# Mutating a minibinder against a thiamine phosphate synthase/TenI domain-containing protein

A tyrosine on one of the target's strands offers a binder both a ring to lean on and a hydroxyl for hydrogen bonding. It belongs to a thiamine phosphate synthase/TenI domain-containing protein from Bacillota, paired here with an 83-residue minibinder. All structures and binding changes come from a model's predictions, and none is measured.

Target: MGILGNSEDFYSRVIAVTNRHLCAGPYLEQIERICRRQPGAVIVREKDMGPEDYELLYRQVREICQTYGVPCIAHTYAKAALHVGSRAIHVPLHLLKETPKIRGQFDIIGVSIHGKEEALLAERLGASYLTAGHIFATDCKKGVAPRGVEFLENVCEAVCLPVYAIGGMKGEIGCVEEMMAHGARGICVMSECMGW

Starting binder: MSERNYYKLRAAIADLEEVERWLANFFAGEGIRVRIAVNPIPGSDDAIVYVYLLNLPAGFTEETIWYLLVLARRGVDEIRRRR

Modelled complex:
Amino acid sequence: MGILGNSEDFYSRVIAVTNRHLCAGPYLEQIERICRRQPGAVIVREKDMGPEDYELLYRQVREICQTYGVPCIAHTYAKAALHVGSRAIHVPLHLLKETPKIRGQFDIIGVSIHGKEEALLAERLGASYLTAGHIFATDCKKGVAPRGVEFLENVCEAVCLPVYAIGGMKGEIGCVEEMMAHGARGICVMSECMGW
Amino acid sequence: MSERNYYKLRAAIADLEEVERWLANFFAGEGIRVRIAVNPIPGSDDAIVYVYLLNLPAGFTEETIWYLLVLARRGVDEIRRRR
Repeated sequence: MGILGNSEDFYSRVIAVTNRHLCAGPYLEQIERICRRQPGAVIVREKDMGPEDYELLYRQVREICQTYGVPCIAHTYAKAALHVGSRAIHVPLHLLKETPKIRGQFDIIGVSIHGKEEALLAERLGASYLTAGHIFATDCKKGVAPRGVEFLENVCEAVCLPVYAIGGMKGEIGCVEEMMAHGARGICVMSECMGW
Repeated sequence: MSERNYYKLRAAIADLEEVERWLANFFAGEGIRVRIAVNPIPGSDDAIVYVYLLNLPAGFTEETIWYLLVLARRGVDEIRRRR
């Protein structure tokens, strides 16, 4: 028996990561479907966009998320996020290292890490939460070996931050409970949430 | 509310009495009761502070909770800074 039981409130432990290329129907309608599940947050990860296009998209997504009370976190495009009035961003570690002013400009700073030493550095640089990945094999990261739950445990023991497992996750209570048993705060899903 | 609904914060051992009191008052002001557990970090002047949220008021959203935690962390950090 898992610690969350069979309740649908486990979605607060799930971060939904967008990818418009994986969306089966109209994108903003899909964002609303994601938000109706009341995930812990939405990360608007839309690579290969120009900054102006991203800013417009992020503004639209954020307006929907705000209607549902769901945190809406920008990804990489710090200037766009600030223009929209957001103080929540998720960045790769190298960007946080290269751009120290992000620390003072944002309230919520998520960082993608792939090792214990990266996790410790991200914490020192002011991260609010981490995504640790990837745990299991995933089509989205072809050619990258999965790191397994032992890596997740090591990261979670090393830092005083919420850690979300990413890579090969399923938005199911069993997956969430398994990752929590290894010390994670929750999980991130991408492909699955674009089809919810 | 489950015993798994907790958050970790870092605080100096010297500040723990003030930190615990401040956190309890901060969350009580939001209508949230908390249980606080403390684990000193071996070989360090710091401890890990576990904050368990025992209830969530009606109408609280995930966004509200995320920003409350930002404010809680800042409040604890301010106690250290004033030393």

That tyrosine is Y164. The binder's W66 rests against it and against target I15, A41, I73, I108 and Y129. Each round mutates the incumbent, the best design so far.

## Round 1

What does Y6T+Y7T, in the binder's first strand, do to computed binding?

Prediction: It goes down sharply, and the variant cannot be placed reliably. Binder Y7 lies against target R185 and hydrogen-bonds to it, whereas Y6 has no stable partner. Threonine may be too short to replace Y7, but the mutations' effects cannot be separated.

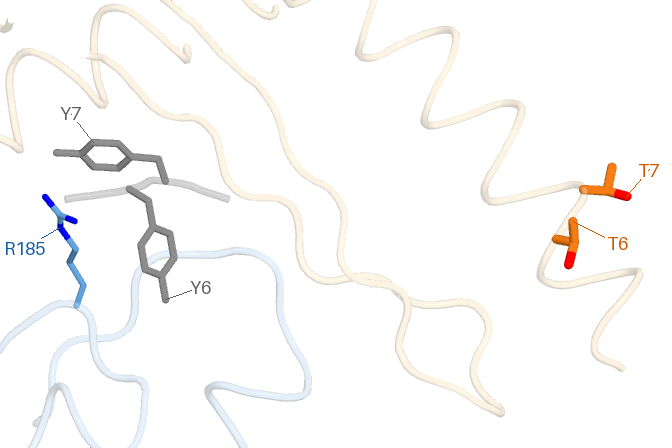
Y6T+Y7T laid onto the incumbent's pose near target R185, with old side chains gray, new ones orange and the target blue. These views use one predicted model apiece and draw its polar contacts as dashes; only those that persist from model to model count as bonds in the text.

## Round 2

How does I48Y+R74K, in the binder's third strand and second helix, compare?

Prediction: It is far inferior by the score, with no dependable pose. Binder I48 only grazes target C160, and R74 makes no lasting contact, so lost contacts explain little. A bulky tyrosine might disturb the binder's own packing.

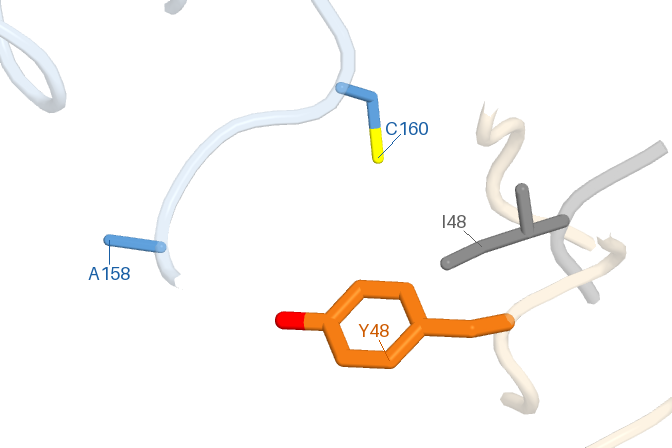
I48Y with target A158 and C160.

## Round 3

What follows from E62H+R74K, both in the binder's second helix?

Prediction: Computed binding goes down steeply. Like E62, binder H62 meets target G40, and it adds S12. Binder K74 brushes target D107, and binder R4 settles against target M180. These extra contacts do not explain the drop, though losing the negative charge at 62 may contribute.

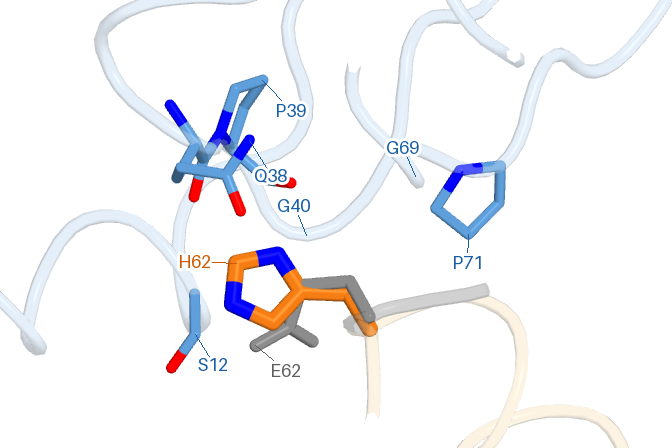
E62H with target S12, Q38, P39, G40, G69 and P71.

## Round 4

Where does W66A, in the same helix, rank?

Prediction: It is greatly inferior by the score, and its placement is uncertain. The tryptophan spans a patch of target isoleucines and tyrosines. Alanine's methyl group probably leaves most of that hydrophobic surface uncovered.

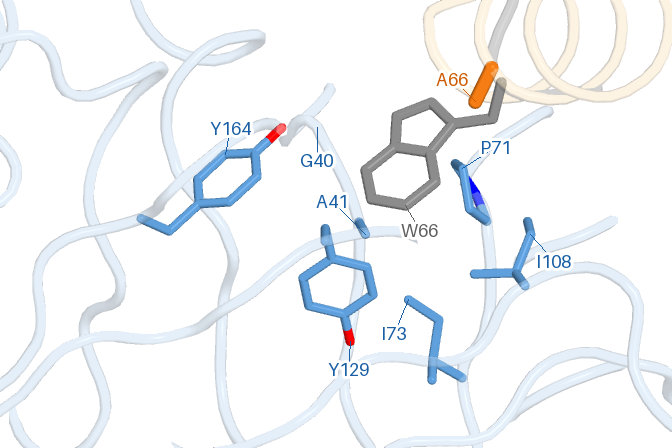
W66A laid onto the incumbent's pose, with target G40, A41, P71, I73, I108, Y129 and Y164.

## Round 5

How does the binder fare with Y7E+T61Y, in its first strand and a loop?

Prediction: Computed binding goes far down, leaving no trustworthy pose. Glutamate could in principle pair with target R185, but it removes the ring resting there. Binder T61 only skims target G69, where tyrosine might crowd. Either mutation could be responsible.

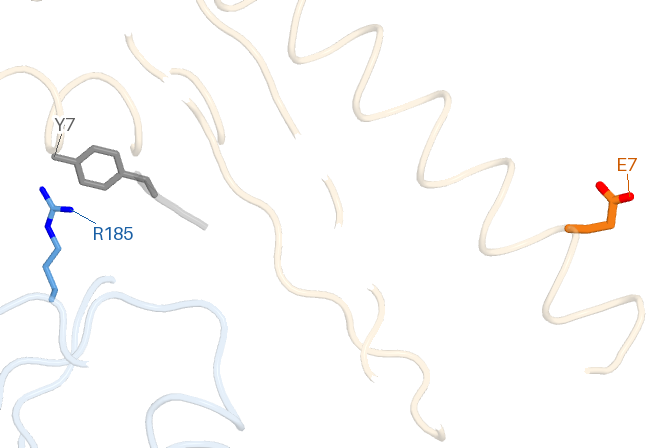
Y7E laid onto the incumbent's pose beside target R185.

## Round 6

What is the effect of E63D+R74K in the binder's second helix?

Prediction: The pair is much inferior by the score and has no reliable pose. Binder E63 leans on target P71, which the shorter aspartate may struggle to reach. However, R74K also appears in rounds 2 and 3, never alone, so it could contribute to all three losses.

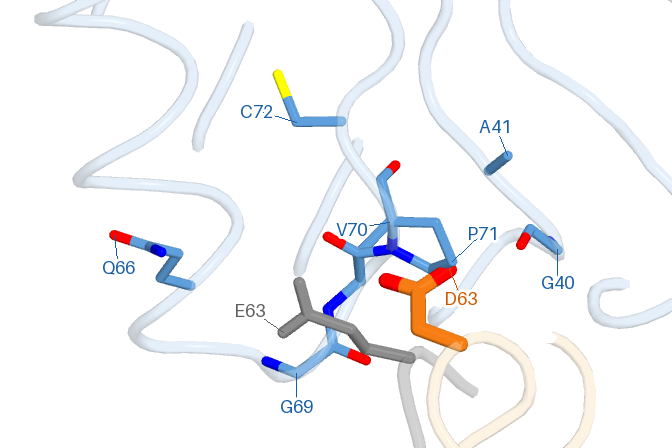
E63D laid onto the incumbent's pose, with target G40, A41, Q66, G69, V70, P71 and C72.

## Round 7

What happens with N39R in the binder's second strand?

Prediction: Computed binding goes up, and this variant replaces the start as incumbent. Neither side chain at 39 holds a steady target contact here, but binder R10 gains a salt bridge to target E123 and packing against C160. The benefit may therefore be indirect.

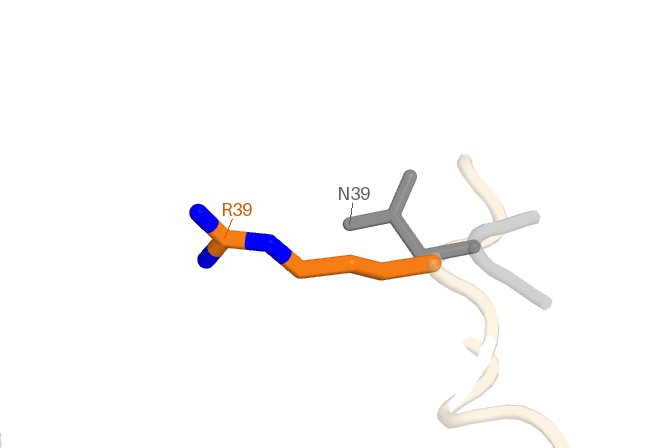
N39R, with no target residue near enough to draw.

## Round 8

How does E63Y, in the binder's second helix, rank?

Prediction: It is superior by the score and is carried forward. Binder E63 contacts target P71 and shares a backbone hydrogen bond with G69. Y63 gives up that bond, keeps P71 and reaches A88 and I108, suggesting that a ring suits this nonpolar surface.

The pose also shifts. Binder R4 leaves target I3 and forms a salt bridge with E177, binder T61 meets target P71, and binder E62 hydrogen-bonds to target Y164. Binder Y7 and the Y6 backbone lose hydrogen bonds to target R185.

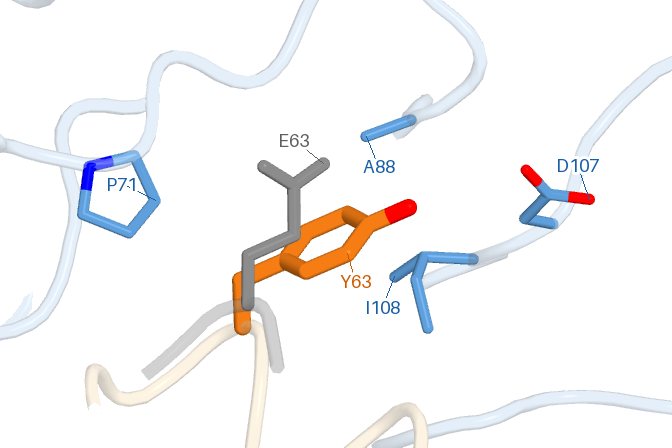
E63Y, with the old binder laid onto the new pose, beside target P71, A88, D107 and I108.

## Round 9

What does V70L, further along that helix, do?

Prediction: Computed binding goes down, so valine stays. Binder V70 lightly touches target D107, I108 and S128, while leucine brushes only D107. Binder Y7 regains target R185, but binder R4 loses its bonds to target R13 and E177, and binder E62 stops packing against target Y164. The longer side chain may nudge the helix out of place.

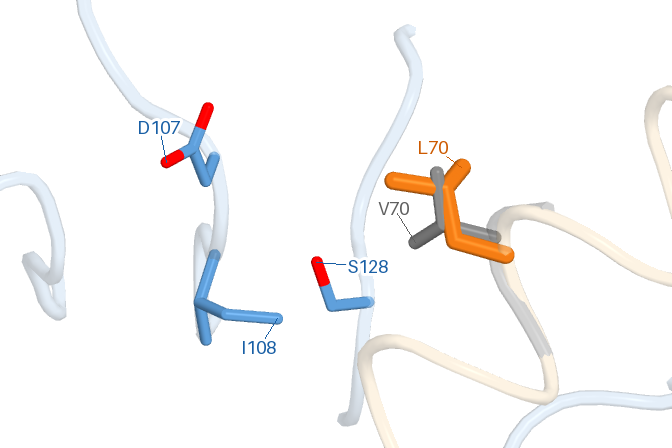
V70L with target D107, I108 and S128.

## Round 10

How does K8R+I65F, in the binder's first strand and second helix, compare?

Prediction: Superior by the score, it becomes the incumbent. Binder K8 hydrogen-bonds to the backbone of target C156 and V159; R8 bonds to that of E157 and V159, still resting on C160. Binder F65 keeps isoleucine's contact with target R185 and adds P162. Binder R4 loses its salt bridge to target E177. Arginine's reach, the broader ring or both could account for the gain.

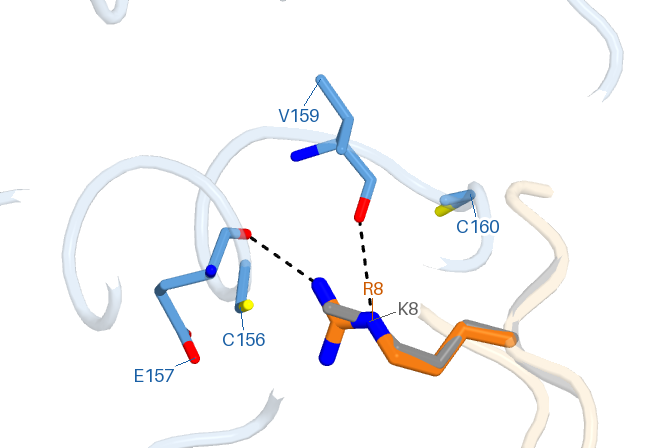
K8R with target C156, E157, V159 and C160.

## Round 11

What results from M1F+W66K, at the binder's N-terminus and in its second helix?

Prediction: Computed binding goes down heavily. Position 1 has no steady contact either way. Binder K66 retains target I108, Y129 and Y164, including a hydrogen bond to Y164, but loses I15 and I73, and several other contacts rearrange. Given round 4, putting a charge in place of the large ring is the likelier cause.

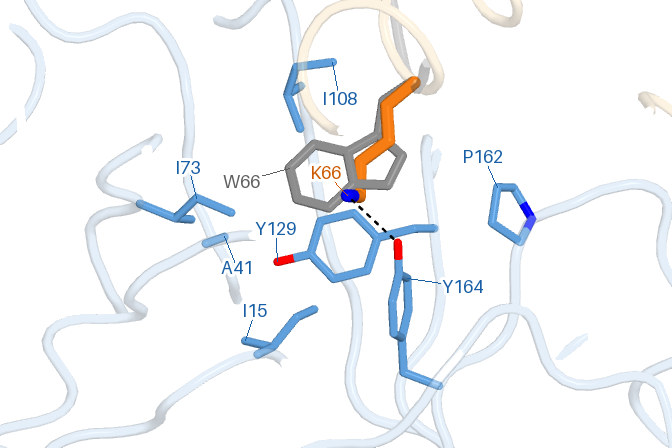
W66K with target I15, A41, I73, I108, Y129, P162 and Y164.

## Round 12

Where does L69R, in the binder's second helix, land?

Prediction: It is about level by the score and is not kept. Arginine preserves leucine's packing against target L161 and P162, and adds packing and a backbone hydrogen bond at C160. Binder R73 loses its salt bridge to target E123, perhaps offsetting those additions.

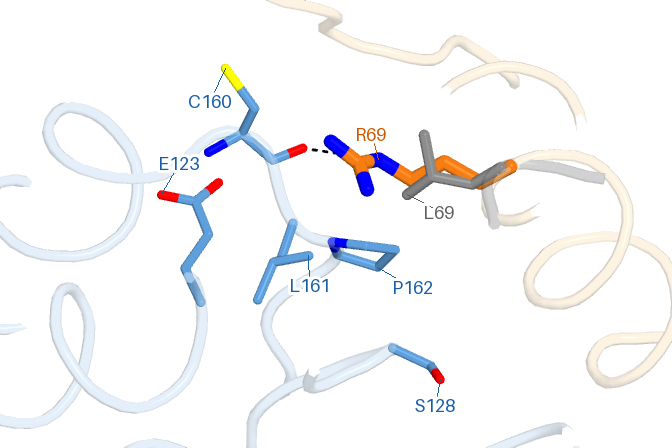
L69R with target E123, S128, C160, L161 and P162.

## Round 13

What about R73H, one helical turn further on?

Prediction: Computed binding is essentially unchanged, and the incumbent stands. Histidine trades the salt bridge with target E123 for packing against C160 and a hydrogen bond to its backbone. The salt bridge thus seems replaceable.

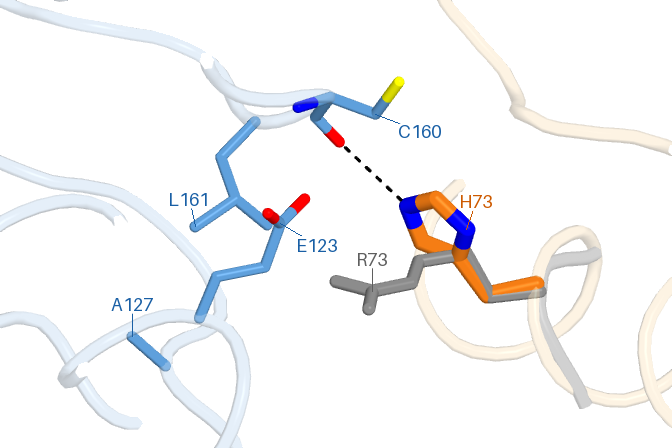
R73H with target E123, A127, C160 and L161.

## Round 14

How does L9F, in the binder's first strand, fare?

Prediction: It roughly ties by the score, so leucine remains. Both side chains merely graze target C160, so the ring apparently finds little to cover. Binder R8 loses its hydrogen bond to the target's E157 backbone at no evident cost.

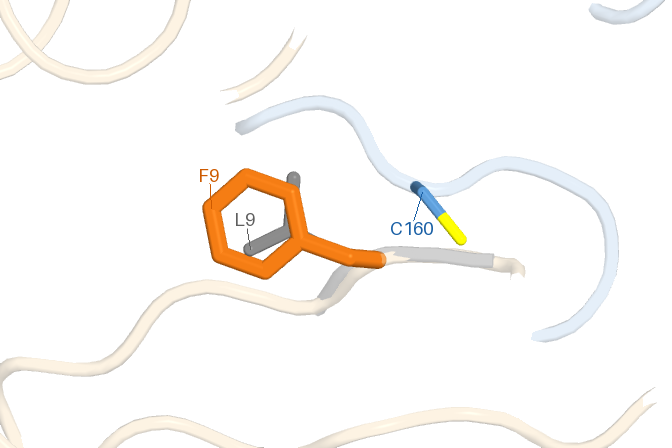
L9F with target C160.

## Round 15

What does R8V, in the same strand, do?

Prediction: It is far inferior by the score. Valine lies against target E123, C160 and L161, but its side chain cannot hydrogen-bond to the E157 and V159 backbone as arginine does. The pose shifts, parting binder N5 from target R13 and binder Y63 from target A88. A long donor at 8 probably helps hold the binder's orientation.

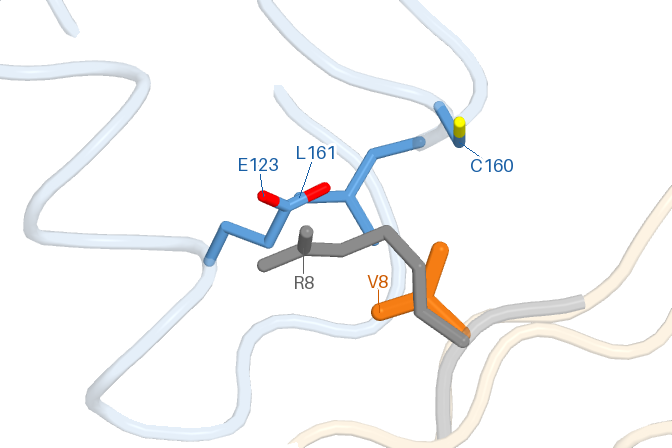
R8V, with the old binder laid onto the new pose, beside target E123, C160 and L161.

## The final design

The overall best is the round 10 incumbent, carrying K8R+N39R+E63Y+I65F. It is far superior to the start by the score, and its interface is predicted with confidence.

Final binder: MSERNYYRLRAAIADLEEVERWLANFFAGEGIRVRIAVRPIPGSDDAIVYVYLLNLPAGFTEYTFWYLLVLARRGVDEIRRRR

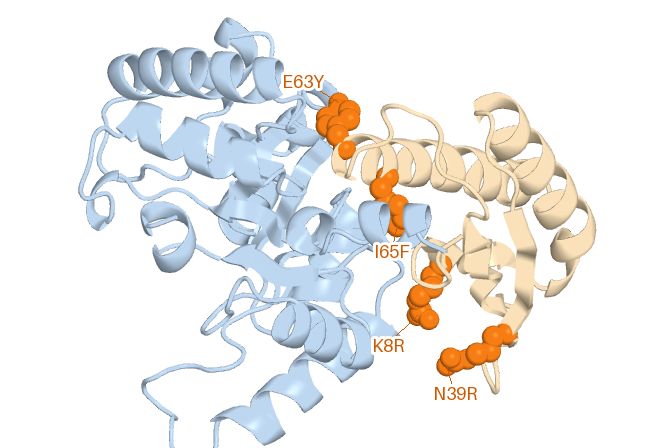
The final complex, with the target pale blue, the binder pale orange and side chains that differ from the start as orange spheres.

## What this target wants

The predictions favor a helix that lays aromatic side chains across the target's hydrophobic strands. Binder W66 covers target I15, I73, I108, Y129 and Y164, and binder Y63 extends that cover to target P71 and A88. Binder F65, introduced only alongside R8, meets target P162 and R185, while the never-mutated Y67 meets target D107 and I108.

Around this core, they favor a long hydrogen-bond donor at binder position 8, reaching the target backbone near V159. The final model also has salt bridges from binder E62 to target R185 and from binder R39 to target E157, the latter absent when R39 first appears. Binder positions 9, 69 and 73 tolerate the substitutions tried.

The predictions argue against a small or charged residue at 66, valine at 8 and leucine at 70. Mutations that lose only in pairs, including those at 7, 62 and 74, warrant caution, though their individual effects are unknown.